A glutamine, flanked by acidic and oily side chains, sits on a helical face of our target, RNA polymerase sigma 70 from Eubacteriales. The sequence may cover just one domain of the protein.

Target sequence: MENLIKKAKKGNEESFFELIEANKVALYKAAKSILNNDDDVADAMQETIISAYRNIKSLKDDSYFKTWLTKILINKCKDIMAKNKEVLILDNYKEEGYTQEFLSKFEIEDMLNSLSKEQKLVISLYYISQFNTREISEILKESEGTIKSRLSRARNKLRKNTQIIREV

The starting design, an 88-residue minibinder: MRRSFREFFRSPFFNAILLARMSGDDELLEELRRAYREYLRNPDDPELYRRLRRVARRVLERRAGKSGLGGLFYRRFEESEAEYEEEQ

Modelled complex:
């Protein structure tokens, strides 16, 4: 990873996109926890990649690449949310999802949607992106205690909701 | 069905959309995004998938000689085309 970062900072485009490929799933999961549809997620990811491509030479500490990239993503997601402020989630996935044999899938989506956006985000950053709580604290600019508490509450809610609908 | 929505970010189509955005070719970008949305609504329709791949190929071909990114993404798309045609 750090060898790719050094090459990408020197202008090697293939190295840059190998870095992006290694992080695409983590970026997707983080954006999906904030944004309501895949078009917005794709927009946020693509704006993130473009911004990172243009600014990677300004990255001072190569060991922070993953954190730095994730901060860009979060900011792009916030920009999209600000444009969509007061627009409710009219996710056609929800309507499309339960028109057939989707009832158990719909209940699982309700479980995931019962988490706040902040809870979904910390779950994704911790389990998918594999950041520790100090790193998440830096990314979100919130105290590490707040991050730990939010993770605990999110895990408990998921456990209870899974138990509630496991019989279905 | 739920997994097919997730797999977009792992496909060569994401790369094609990214290059179209970077190039500023808004007409191709919107054509590609429209083809992708139509595919997602009916993912079992092979004509929609073929249309999506055709638009994506056009984007990648236009950009293949413009930068190393275009060349990289075009090679990756060609490899996925070979795999797709073997399975047909």
């Amino acid at each position: 990873m750090e060898n790719l970062i050094k090459k990408a900072k020197k202008g090697n485009e293939e190295s840059f996109f190998e870095l992006i490929e290694a992080n695409k799933v983590a970026l997707y999961k983080a954006a999906k926890s904030i944004l309501n549809n895949d078009d917005d997620v794709a927009d946020a990811m693509q704006e993130t990649i473009i911004s990172a491509y243009r600014n990677i030479k300004s990255l001072k500490d190569d060991s922070y690449f993953k954190t730095w990239l994730t901060k860009i993503l979060i900011n792009k997601c916030k920009d999209i949310m600000a444009k969509n402020k007061e627009v409710l989630i009219l996710d056609n996935y929800k309507e499309e999802g339960y028109t057939q044999e989707f009832l158990s899938k719909f209940e699982i989506e309700d479980m995931l949607n019962s988490l706040s956006k902040e809870q979904k985000l910390v779950i994704s950053l911790y389990y998918i992106s594999q950041f520790n709580t100090r790193e998440i604290s830096e990314i979100l600019k919130e105290s590490e205690g707040t991050i730990k508490s939010r993770l605990s509450r999110a895990r408990n809610k998921l456990r209870k909701n899974t138990q509630i609908i496991r019989e279905v | 069905m739920r997994r097919s929505f997730r797999e977009f970010f792992r496909s060569p189509f994401f790369n094609a959309i990214l290059l179209a955005r970077m190039s500023g070719d808004d007409e191709l970008l919107e054509e590609l995004r429209r083809a992708y949305r139509e595919y997602l609504r009916n993912p079992d329709d092979p004509e929609l998938y073929r249309r999506l791949r055709r638009v994506a190929r056009r984007v990648l071909e236009r950009r293949a000689g413009k930068s190393g990114l275009g060349g990289l993404f075009y090679r990756r798309f060609e490899e996925s085309e070979a795999e797709y045609e073997e399975e047909q």

Every structure and outcome here is computed, and none has been confirmed by experiment. Each trial makes replacements in the binder and is compared with the baseline, the best design so far.

## Trial 1: R37L

Can the R37L variant out-bind the baseline in the prediction?

Result: No, it roughly ties. Trading a positive charge for an oily side chain in the binder's helix 2 leaves the starting design as the baseline. Neither version can be placed reliably on the target, so we have no contacts to interpret.

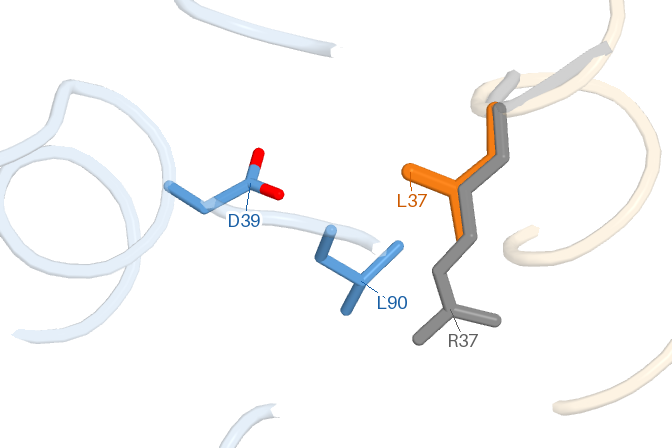
R37L near target D39 and L90, with the old binder laid onto the new pose; the old side chain is gray, the new one orange and target residues blue. The close-ups each come from a single predicted structure, whose polar contacts are dashed; the discussion ignores those that don't recur across predictions.

## Trial 2: M1K and L18E

Are M1K and L18E together predicted to strengthen or weaken binding?

Result: They are predicted to weaken it, and both are dropped. Each swaps a hydrophobic side chain for a charged one, at the binder's N-terminal loop and in helix 1 respectively. The pose remains uncertain, and we cannot separate their effects.

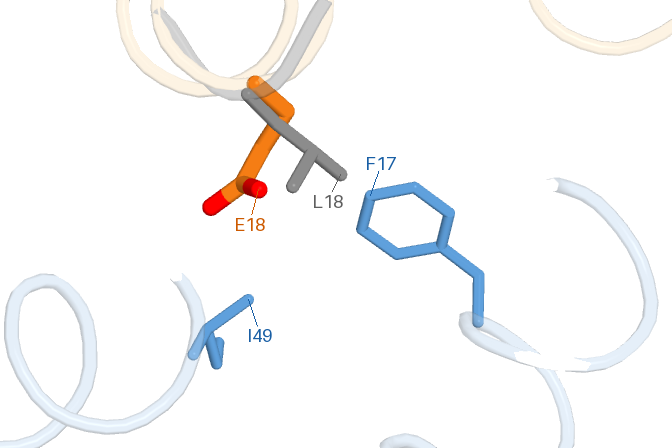
L18E near target F17 and I49, with the old binder laid onto the new pose.

## Trial 3: L72A

Does L72A raise predicted binding?

Result: It doesn't; it lowers it. Alanine removes most of a hydrophobic side chain from the binder's helix 4, but without a dependable pose we cannot say what is lost. Leucine stays.

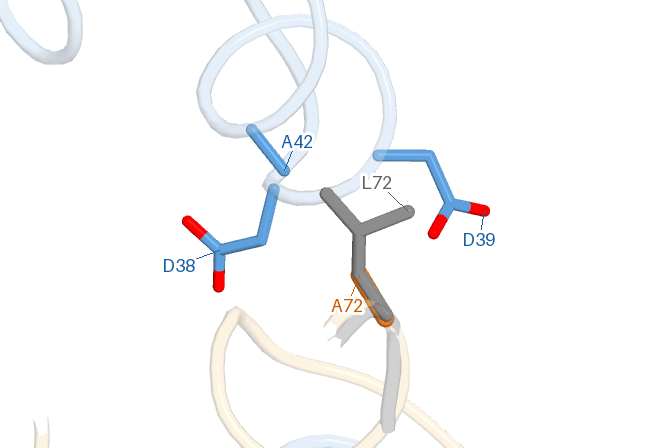
L72A near target D38, D39 and A42, with the old binder laid onto the new pose.

## Trial 4: R21N

Is the R21N variant expected to hold onto the target as well as before?

Result: No, it is expected to hold on less well. A long, positive side chain in helix 1 becomes short and neutral. Neither version docks convincingly, so contacts offer no explanation, and the baseline keeps its arginine.

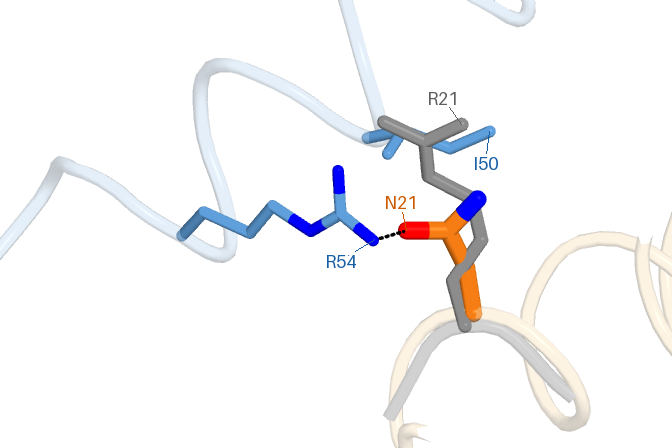
R21N near target I50 and R54, with the old binder laid onto the new pose.

## Trial 5: I17G

Is the I17G variant predicted to out-bind the baseline?

Result: Yes, and it becomes the baseline. A pose now emerges, with the binder's G17, in helix 1, just grazing target Q46. So faint a contact hardly explains the gain. Glycine usually destabilizes a helix, but removing the bulky isoleucine may let this one approach the target.

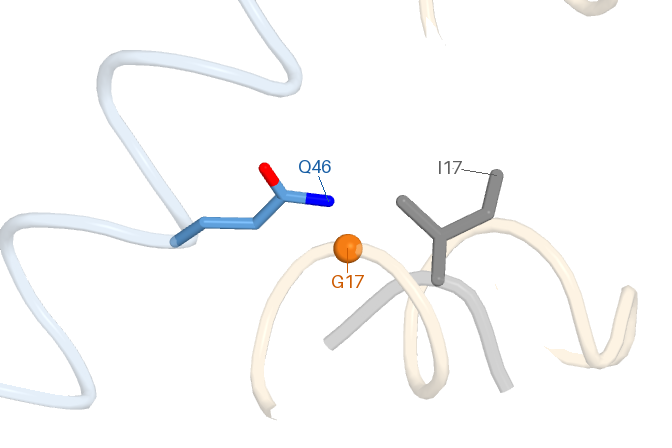
I17G with target Q46.

## Trial 6: N15D and L72V

Do N15D and L72V together strengthen or weaken predicted binding?

Result: They strengthen the prediction greatly, and both are carried forward. In helix 1, N15 has no lasting contact, whereas D15 forms a salt bridge with target K24, despite lying near the like-charged target E21. In helix 4, L72 only brushes target F17, while V72 nestles against target E13, E14 and F17.

The pose also shifts. Binder L69 gains packing against target F16, while binder F8 leaves target Y28 and V41, and binder R37 stops packing against target D39. This trial cannot divide the credit between the replacements.

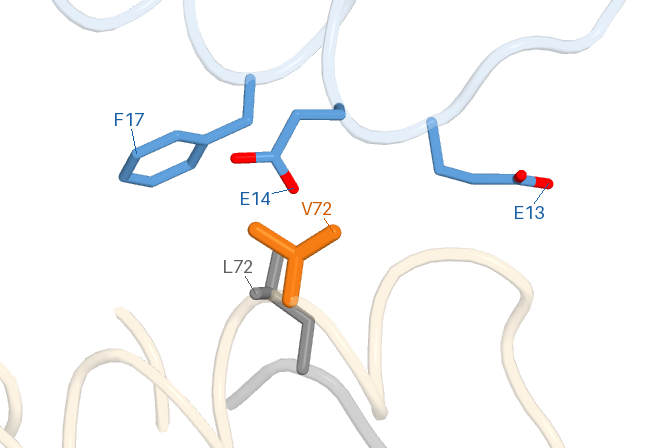
L72V with target E13, E14 and F17.

## Trial 7: L18V

Does L18V raise binding in the model?

Result: It does, giving a new baseline. Both leucine and valine at this helix 1 position rest against target Q46, I49 and I50, so the contacts alone do not explain the gain. Perhaps the shorter side chain fits more comfortably while remaining oily enough for the isoleucines.

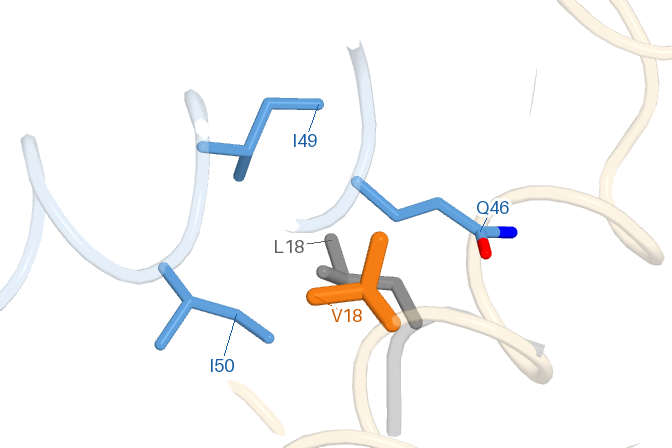
L18V with target Q46, I49 and I50.

## Trial 8: D15Q

Does the D15Q variant keep its predicted hold on the target?

Result: No, its predicted hold is far weaker, so D15 stays. Neutral glutamine escapes the repulsion from target E21 but gives up the salt bridge to target K24, and finds no stable partner.

The binder shifts: its F9 and F14 lose backbone hydrogen bonds to target K24 and Q46 respectively, and F14 stops packing against K24. New contacts, from binder F5 and F8 to target Y28 and from F8 to target D38, do not compensate. The salt bridge probably helps set the whole pose.

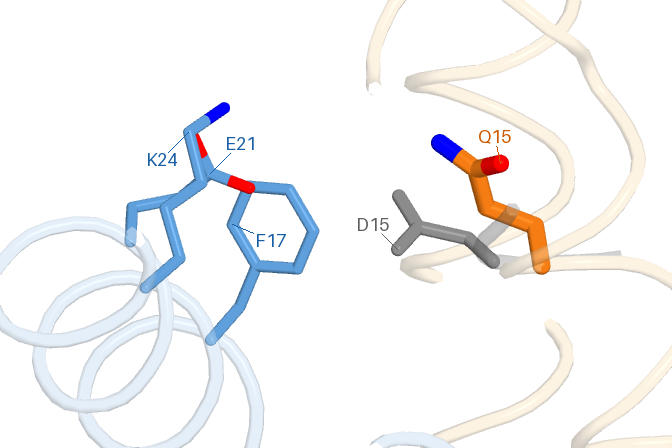
D15Q with target F17, E21 and K24.

## Trial 9: R75K

Can the R75K variant out-bind the baseline in the model?

Result: No, the two come out about even, and the baseline is unchanged. In helix 4, R75 forms a salt bridge with target E14, while lysine makes no persistent contact. That bridge seems dispensable, perhaps because binder R76 also pairs with E14.

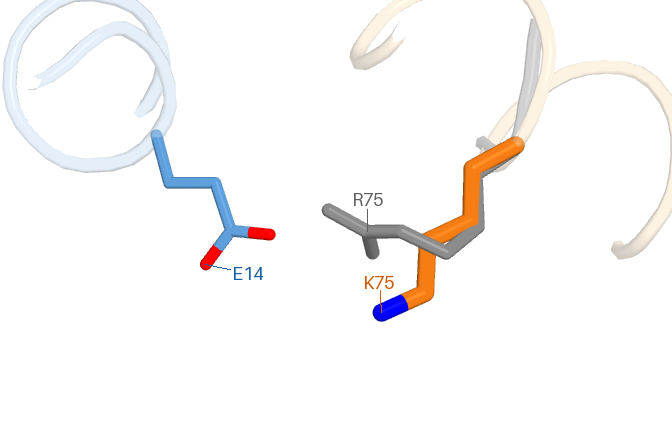
R75K with target E14.

## Trial 10: R21F

Is R21F predicted to strengthen or weaken binding?

Result: It is predicted to weaken it sharply and is set aside. In the baseline, binder R21 lies along target D43, Q46, E47 and I50, forming salt bridges with the acids and a hydrogen bond with Q46. Phenylalanine offers bulk but neither charge nor a side-chain hydrogen bond donor, which likely explains why no reliable pose survives.

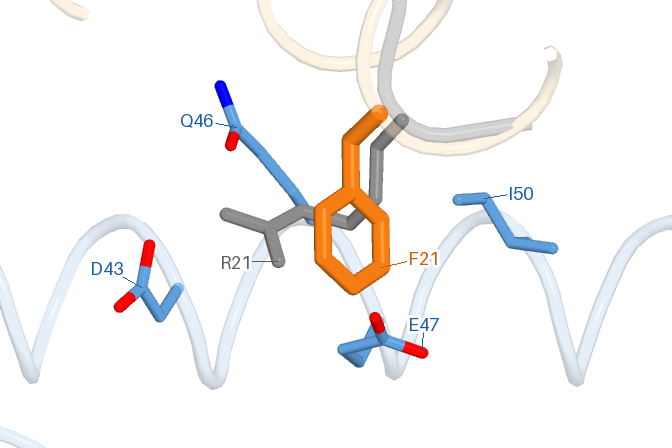
R21F with target D43, Q46, E47 and I50, the variant laid onto the earlier design's pose.

## Trial 11: D15E

Does D15E raise computed binding?

Result: It doesn't; it lowers it, and aspartate stays. Glutamate, one carbon longer, remains near target E21 but misses the salt bridge to target K24. Binder R76 also loses its bridge to target E14, although binder F5 and R6 gain packing against target D38 and Y28 respectively. Evidently the charge needs the right reach.

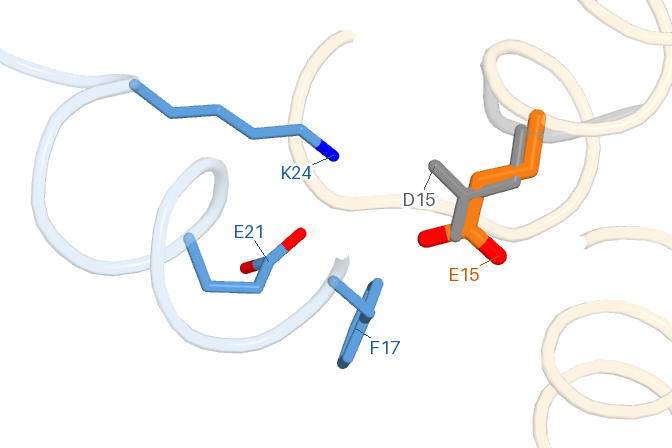
D15E with target F17, E21 and K24.

## Trial 12: F9G and R21K

With F9G and R21K, is the binder expected to hold on as well as before?

Result: No, its predicted grip loosens, and neither is kept. The binder's loop residue F9 packs against target K24, V25, Y28 and M45, with a backbone hydrogen bond to K24; glycine sustains none of this. Binder K21 preserves arginine's packing and its salt bridges to target D43 and E47, but lacks the hydrogen bond to Q46. Either loss could contribute.

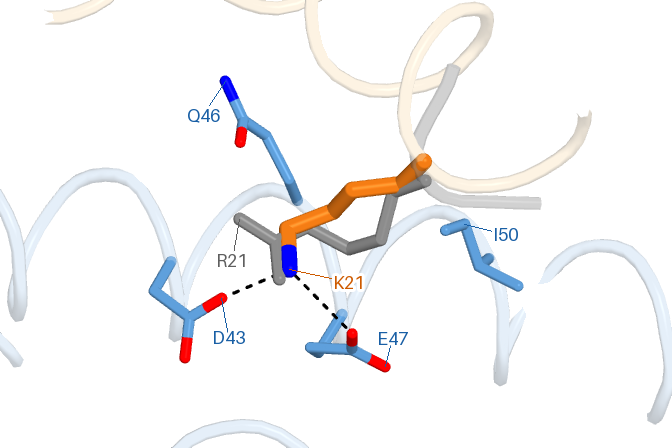
R21K with target D43, Q46, E47 and I50.

## Trial 13: R21L

Can the R21L variant beat the baseline's predicted binding?

Result: No, it falls far short, and arginine stays. Leucine favors helices and might suit target I50, but it cannot replace the polar bonds to target D43, Q46 and E47. The pose again becomes uncertain, suggesting that hydrophobic contact alone is not enough here.

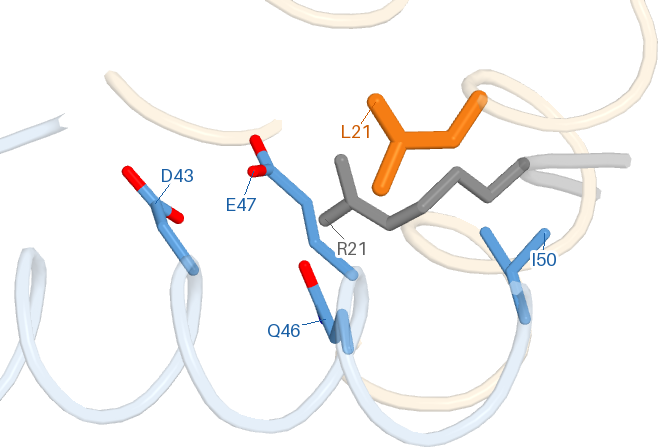
R21L with target D43, Q46, E47 and I50.

## Trial 14: V72A

Is V72A expected to strengthen or weaken binding?

Result: It is expected to weaken it, so valine remains. Binder V72 sits snugly against target E13, E14 and F17; alanine only skims the glutamates and no longer reaches F17. Binder R76 loses its salt bridge to E14 too. Alanine has now trailed both leucine and valine, so it is probably too small.

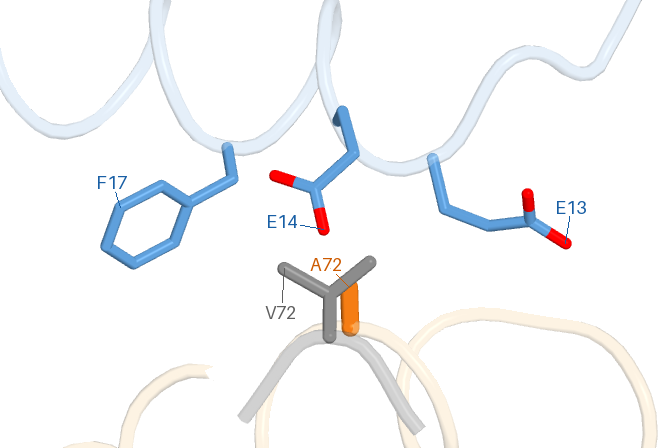
V72A with target E13, E14 and F17.

## Trial 15: F14Y and R21V

Do F14Y and R21V together raise predicted binding?

Result: They don't; they lower it steeply, leaving no trustworthy pose, and both are discarded. Binder F14, in helix 1, packs against target K24, A42, M45, Q46 and I49, where tyrosine's hydroxyl might be hard to accommodate. But valine removes R21's charge, and other uncharged residues there fare badly alone, so we cannot judge tyrosine separately.

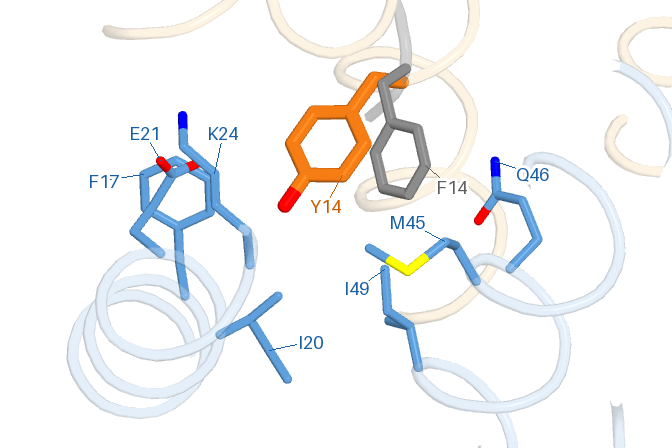
F14Y with target F17, I20, E21, K24, M45, Q46 and I49.

## What the target wants

The overall best design comes from trial 7 and carries N15D, I17G, L18V and L72V. It has a confidently modelled interface and far better predicted binding than the start.

Final sequence: MRRSFREFFRSPFFDAGVLARMSGDDELLEELRRAYREYLRNPDDPELYRRLRRVARRVLERRAGKSGLGGVFYRRFEESEAEYEEEQ

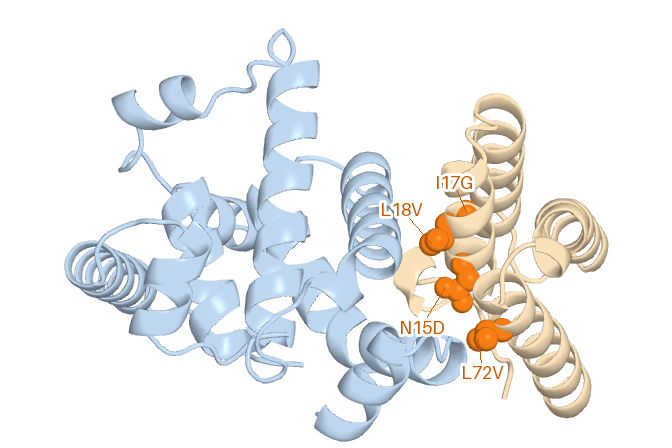
The whole final complex, with the target pale blue, the binder pale orange and side chains that differ from the start as orange spheres.

The predictions favor well-placed charges on the binder's helix 1: arginine at 21 for target D43, Q46 and E47, and aspartate at 15 for target K24. They also favor compact residues: glycine at 17, valine at 18 against target I49 and I50, and valine at 72 against target F17.

Binder F9 and F14 cover the patch around target M45, though neither is tested alone. Binder M22, L69 and F73, all unvaried, add hydrophobic packing across target I50, Y53, F16 and F17. At binder position 75, lysine serves about as well as arginine.

The predictions argue against an uncharged residue at binder position 21, a neutral or longer side chain at 15, and alanine at 72.